Mutating an antibody Fv against CobE

The target is CobE, a cobalamin biosynthesis protein. The site combines a strand, neighbouring helices and loops, with both charged and hydrophobic side chains.

Target sequence: MTEISTAPTLVVGLGCQRGCPVSTLRALLDQALQAHQIELREIKALASIDLKREEPGLIELAEQLALPLMYFSSEQLAGYQPQLTHHSDIAFERTGCYGVAESAALALAEQLTQAPAKLLISRQKYAQATLALACAA

Starting antibody: VH: EVQLVQSGAEVKKPGSSVKVSCKASGYAALKYHLHWVRQAPGQGLEWIGEIMPFFGITKYNQKFKDRATLTVDKSTSTAYMELSSLRSEDTAVYYCARPRGIGSPTRLAVWGQGTLVTVSS VL: DIQMTQSPSSVSASVGDRVTITCKASQSVGDYLAWYQQKPGKSPKLLIYKYSGRQSGVPSRFSDSGSGTDFTLTISSLQPEDFATYFCQQYYSSTYTFGGGTKVEIK

Here is the predicted structure of the unmutated complex.
């Protein structure tokens, strides 16, 4: 008998201020996963906004976790505004996106599955970092 | 240090197609974004496109969009660039290249050795 | 597409000379510019990039400057192993483009 896993696809969206250390991003990730009883191995990929594609902390986090990292343009993320649980005017002024972490998580979950995504972990913040987690069937 | 190993030189006639392969040495998975760049003899570098195998995304320079096809065989960890309707001006060395790490999508730190494709009658 | 114009196309210089190569973008690329070195018969090698102030571990005689549209690569004291062709590349837009190259020849 062949068993096929039907577990949902889980992806993490990340936002950060300029110069955010990898330790801050990792701490936020570990805290969020522990609080929701999600194992790191369940995460398929990471996402952020393309304005952050040279941030050393994000690059190092992806390397440490051996997880693919996808960057989206502000235009790609704009369509997710109605689904956001947090809207930051400061984030919009800086990036063109009201909620980078949530938008990127939703966008990547839909990209990977071609199915509607939803937030499983709404925006979490720790120091210079933000995080969200989305799932899709 | 992971190397990108490309297929050997090819001589092609105008109007035919060529398919160049690029394989990562060792255990590395194709989680990296992979780029293709060509260089005509005595000329500069020209970006052909990018494939992101994990995400299933392919991007092309518009100049090549109708003739180039980038693919990946995940079972063999081998990427391919196919160029159709070859002309003499397609004579060039074709390179695959990638960023240093899986989180660093844009600067091309690791290059294959190049594949000379000669298009002549 | 963003056009990248390098000058000069070639330069003849002696060991020890200061060599300056320029790269001009047809529109602003911010700090998203990289320099590559290519020796005869070899693949290009990523040399220097400016974003976030990082350098890729190249010899200190190589330096870069500029932002936006005007960029410069400088070799402060040319060495025999620096005989090569140098390319700039913008990675600001979704279609990456390279400069035409500058060939540095030993006199």

Antibody residues carry the prefix H: (heavy) or L: (light) and are numbered sequentially along each chain; unprefixed residues belong to CobE. All structures and outcomes here are computed predictions, untested by experiment. Each design is built from and compared with the running best, initially the starting antibody.

Q: H:I102 in CDR-H3 rests against A62, A66 and L67, and its backbone hydrogen-bonds to E63. What does I to M at position H:102 do?

A: It underperforms in silico, and no reliable pose emerges. Flexible methionine may fit this hydrophobic patch less well than branched isoleucine.

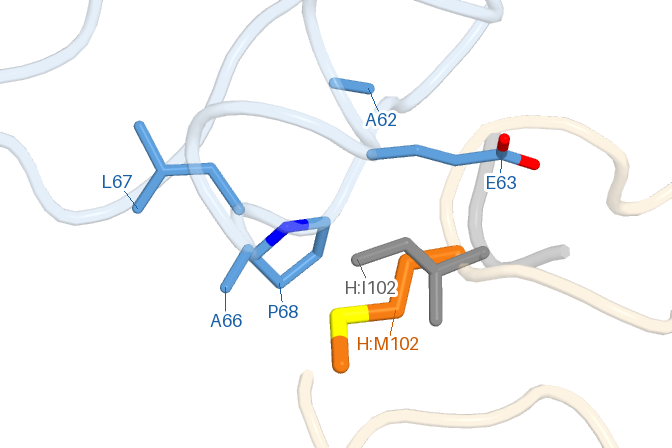
I (gray) to M (orange) at position H:102, with target residues A62, E63, A66 and L67 in blue. In every panel, a dashed line is a polar contact in that particular model; only those that persist from model to model count as bonds in the text.

Q: What about I to K at position H:102, against the same patch?

A: The predicted effect is strongly negative. The complex is uncertain, but a charge among nonpolar groups is probably costly.

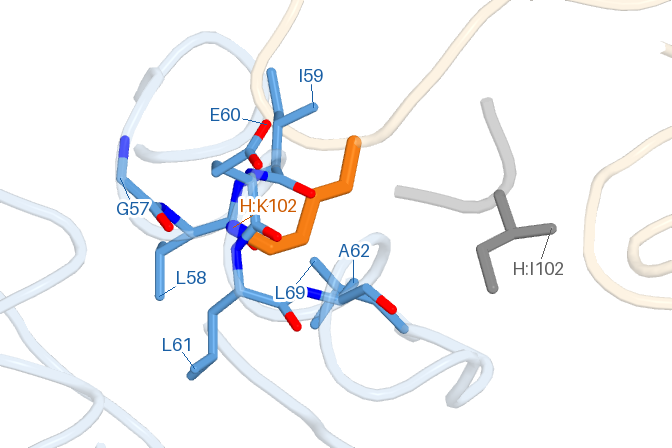
I to K at position H:102, overlaid on the earlier pose, with I59, E60 and A62.

Q: H:P105 lies against Y71. How does P to W at position H:105 fare?

A: It is predicted to be very damaging, leaving no dependable pose. Tryptophan may be too bulky for the space beside the strand.

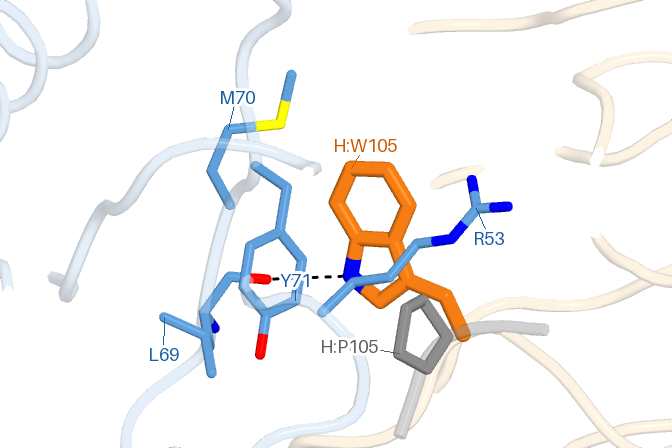
P to W at position H:105, with R53, M70 and Y71.

Q: L:Y32 in CDR-L1 leans on R53 and E54. What follows from Y to T at position L:32?

A: The design underperforms in silico and cannot be placed with confidence. Threonine is plausibly too short to cover both side chains.

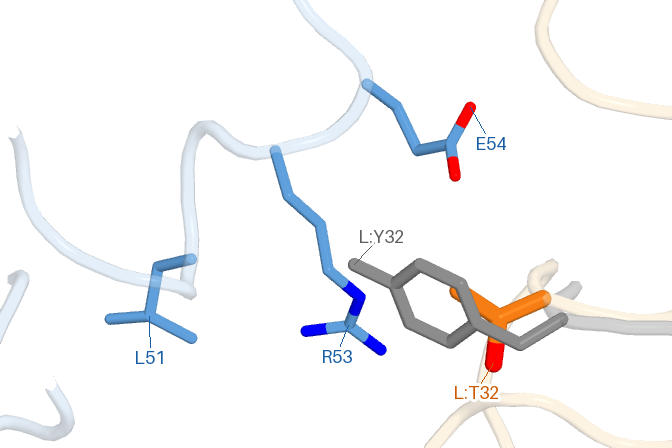
Y to T at position L:32, with target residues L51, R53 and E54.

Q: Does P to V at position H:105, where proline meets Y71, make a difference?

A: It is predicted to be tolerated, with no clear gain, so proline stays. Valine still touches Y71, suggesting that a compact side chain suffices, although H:I102 loses L67 and H:G103 loses its hydrogen bond to Y71.

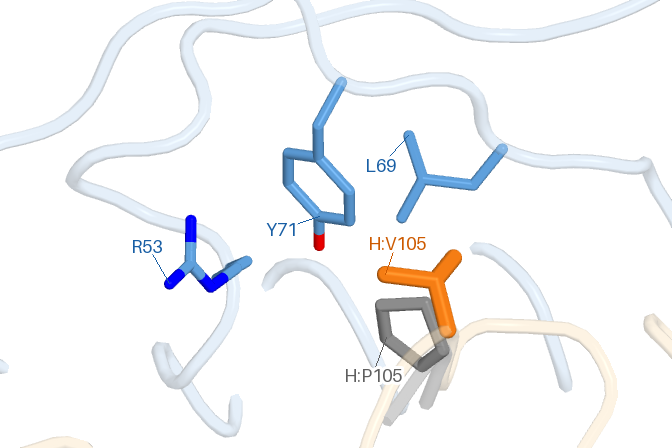
P to V at position H:105, with R53, L69 and Y71.

Q: H:G101 in CDR-H3 only grazes E63. What happens with G to K at position H:101?

A: This design far outperforms the start in silico and becomes the running best. Lysine lies along I59 and E63 and forms a salt bridge with E60. Matching this acidic helix likely outweighs the loss of the H:I102 contact with L67 and of hydrogen bonds from H:G103 to E63 and L:Y91 to E54.

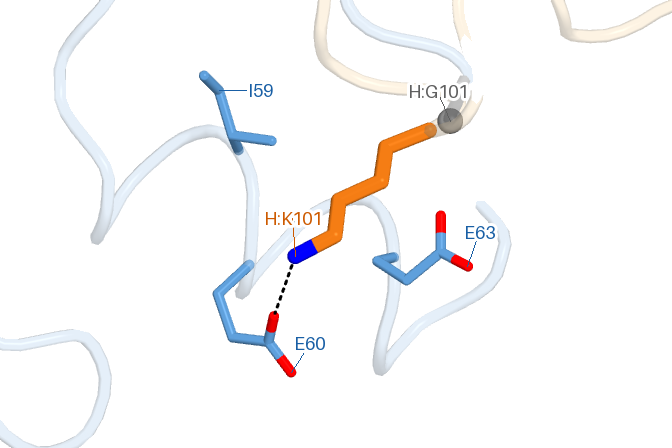
G to K at position H:101, with I59, E60 and E63.

Q: H:H33 in CDR-H1 brushes L69. What comes of H to M at position H:33?

A: The mutation is predicted to be advantageous and is carried forward. Methionine touches M70 only lightly, so the benefit may be indirect. H:M52 gains P68, H:F55 gains K44 and L:Y91 regains its bond to E54, while H:F54 and H:F55 leave P68 and H:K31 loses its bond to A66.

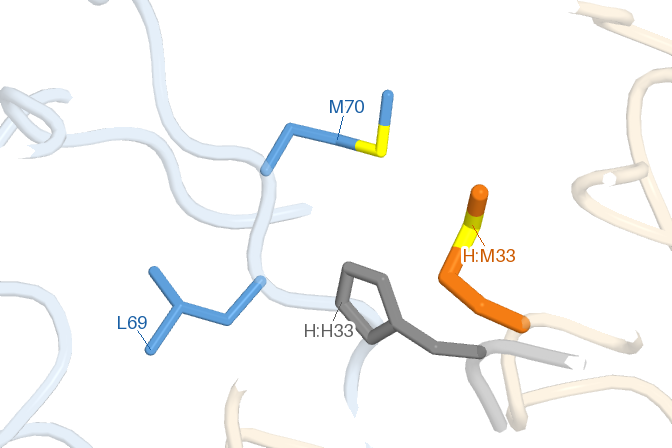
H to M at position H:33, with L69 and M70.

Q: The backbone of H:G103 hydrogen-bonds to Y71. What does G to Y at position H:103 bring?

A: It badly underperforms in silico, with no trustworthy pose. The loop probably runs too close to the target for a ring, or needs glycine's backbone freedom.

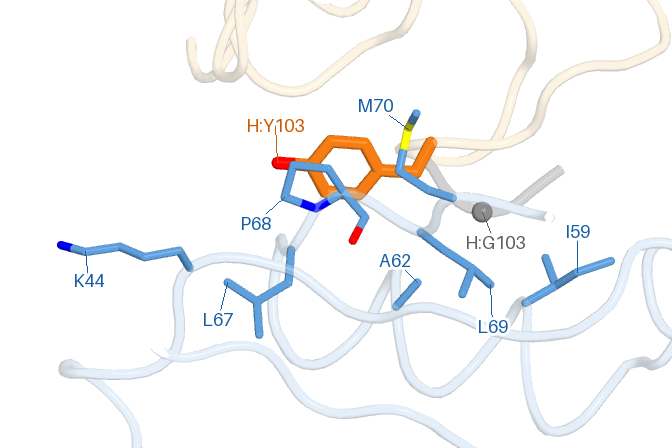
G to Y at position H:103, overlaid on the earlier pose, with A62, L67 and L69.

Q: H:I102 now touches A66 and keeps its backbone bond to E63. How does I to K at position H:102 do in this setting?

A: Again the predicted effect is strongly negative and the pose unresolved. The mutations at H:101 and H:33 apparently make a charge no more welcome here.

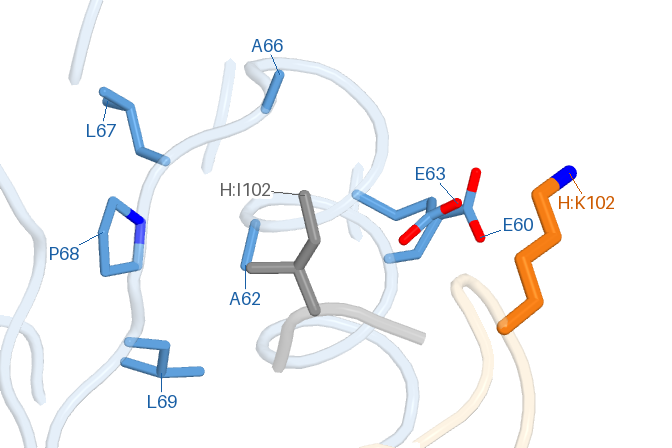
I to K at position H:102, overlaid on the earlier pose, with A62, E63 and A66.

Q: And I to S at position H:102, starting from those same contacts?

A: It is predicted to be severely damaging. The antibody shifts, and serine finds no lasting contact. Isoleucine's hydrophobic shape seems to anchor the loop in a way none of these replacements can.

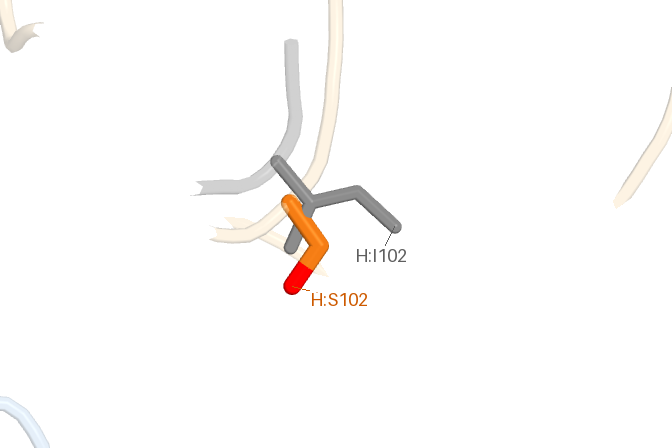
I to S at position H:102, with the earlier antibody overlaid on the new pose and no target residue near enough to draw.

Q: L:Y32 still covers R53 and E54. What is the effect of Y to E at position L:32?

A: The design underperforms in silico by a wide margin. Glutamate forms a salt bridge with R53 but also sits near the negative E54. Repulsion and the missing ring likely cost more than the bridge returns.

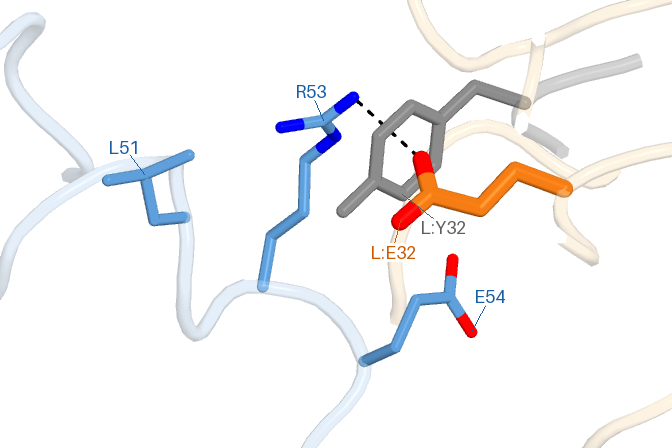
Y to E at position L:32, with R53 and E54.

Q: H:I57 in CDR-H2 sits against Q111 and L112. How does I to H at position H:57 compare?

A: The predicted effect is negative. Histidine contacts M70 instead, and nearby contacts rearrange, with H:F55 leaving K44 for P68. An aliphatic side chain may better suit the surface around L112.

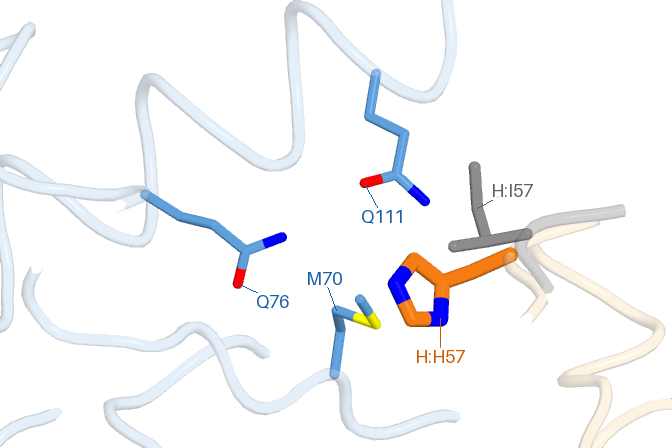
I to H at position H:57, with the earlier antibody overlaid on the new pose, beside M70, Q76 and Q111.

Q: L:Y51 in CDR-L2 rests on E54. What does Y to F at position L:51 change?

A: It outperforms the running best in silico and takes its place. The ring still meets E54, and H:K31 recovers its bond to the A66 backbone. The local contacts do not explain the gain; perhaps the hydroxyl was shielded from water without a good partner.

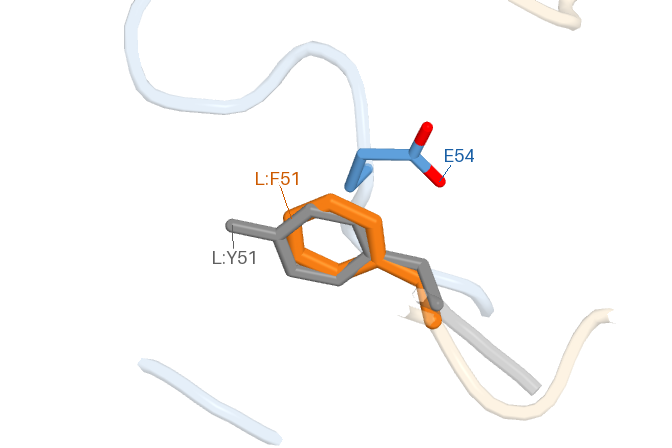
Y to F at position L:51, with E54.

Q: With L:F51 against E54, what about F to H at position L:51?

A: This mutation is predicted to be damaging. Histidine keeps the E54 contact, while H:M33 loses M70. A smaller, more polar ring may fill the spot less well.

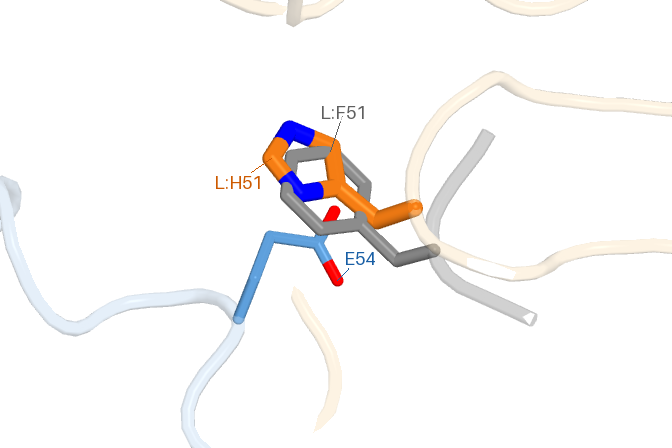
F to H at position L:51, with E54.

Q: How does F to L at position L:51 fare at that same contact?

A: The predicted effect is strongly negative. Leucine also reaches E54, so the contacts alone do not explain it. Taken together, the variants suggest a preference for a flat, nonpolar ring.

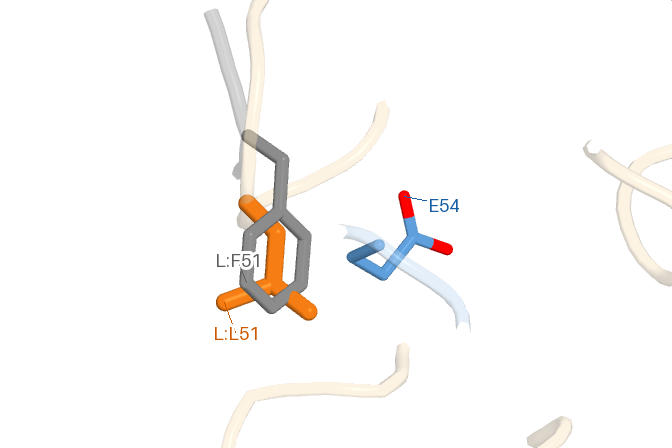
F to L at position L:51, with E54.

Q: H:S104 makes a glancing contact with I59. What results from S to L at position H:104?

A: The predicted effect is neutral, and serine is retained. Leucine settles against I59, but the added contact appears to bring no net benefit.

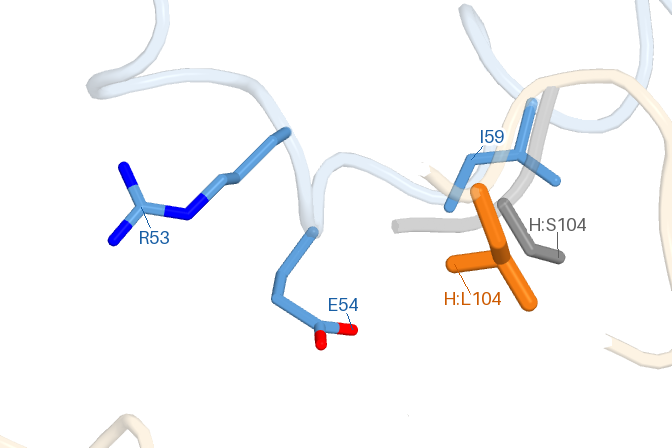
S to L at position H:104, with R53, E54 and I59.

Q: What does Y to N at position L:32 do, where tyrosine spans R53 and E54?

A: It underperforms in silico. Asparagine touches only R53, H:P105 loses contact with E54, and H:K31 loses its bond to A66. As with threonine and glutamate, the loss of a broad ring is a likely cause.

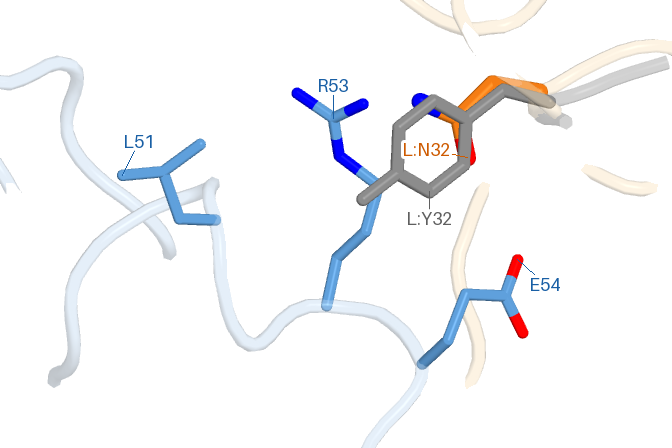
Y to N at position L:32, with R53 and E54.

The best design overall carries G to K at position H:101, H to M at position H:33 and Y to F at position L:51. It far outperforms the start in silico, and its interface is confidently predicted.

Its sequence: VH: EVQLVQSGAEVKKPGSSVKVSCKASGYAALKYMLHWVRQAPGQGLEWIGEIMPFFGITKYNQKFKDRATLTVDKSTSTAYMELSSLRSEDTAVYYCARPRKIGSPTRLAVWGQGTLVTVSS VL: DIQMTQSPSSVSASVGDRVTITCKASQSVGDYLAWYQQKPGKSPKLLIYKFSGRQSGVPSRFSDSGSGTDFTLTISSLQPEDFATYFCQQYYSSTYTFGGGTKVEIK

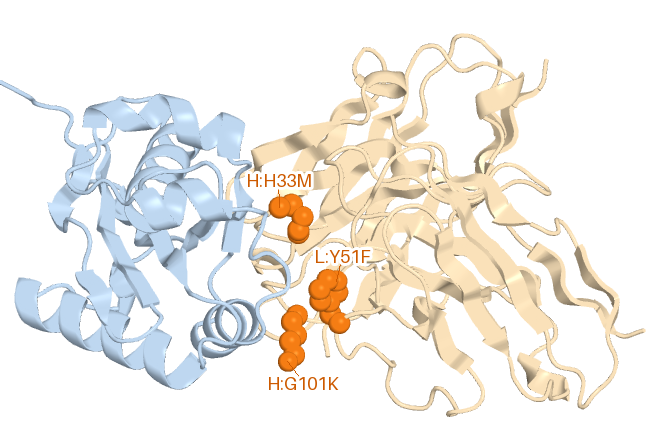
The whole final complex, with CobE pale blue, the antibody pale orange and the mutated side chains as orange spheres.

Against CobE, the predictions favor a CDR-H3 that matches the helix and adjoining strand. That means lysine at H:101 to pair with E60, isoleucine at H:102 against A66, glycine at H:103 with its backbone bonded to Y71, and a compact residue at H:105.

Around R53 and E54 they favor aromatic rings, tyrosine at L:32 and phenylalanine at L:51. Toward M70 and L112 they favor hydrophobic side chains, methionine at H:33 and isoleucine at H:57, over histidine. The modelled interface also includes a salt bridge from H:R107 to E54, hydrogen bonds from H:K31, L:Y91 and L:Y92, and packing by H:M52 and H:F55, though no mutation tests these.

The predictions argue against charged or small polar residues at H:102, large rings at H:103 or H:105, leucine or histidine at L:51, and short polar residues at L:32, especially an acidic one beside E54.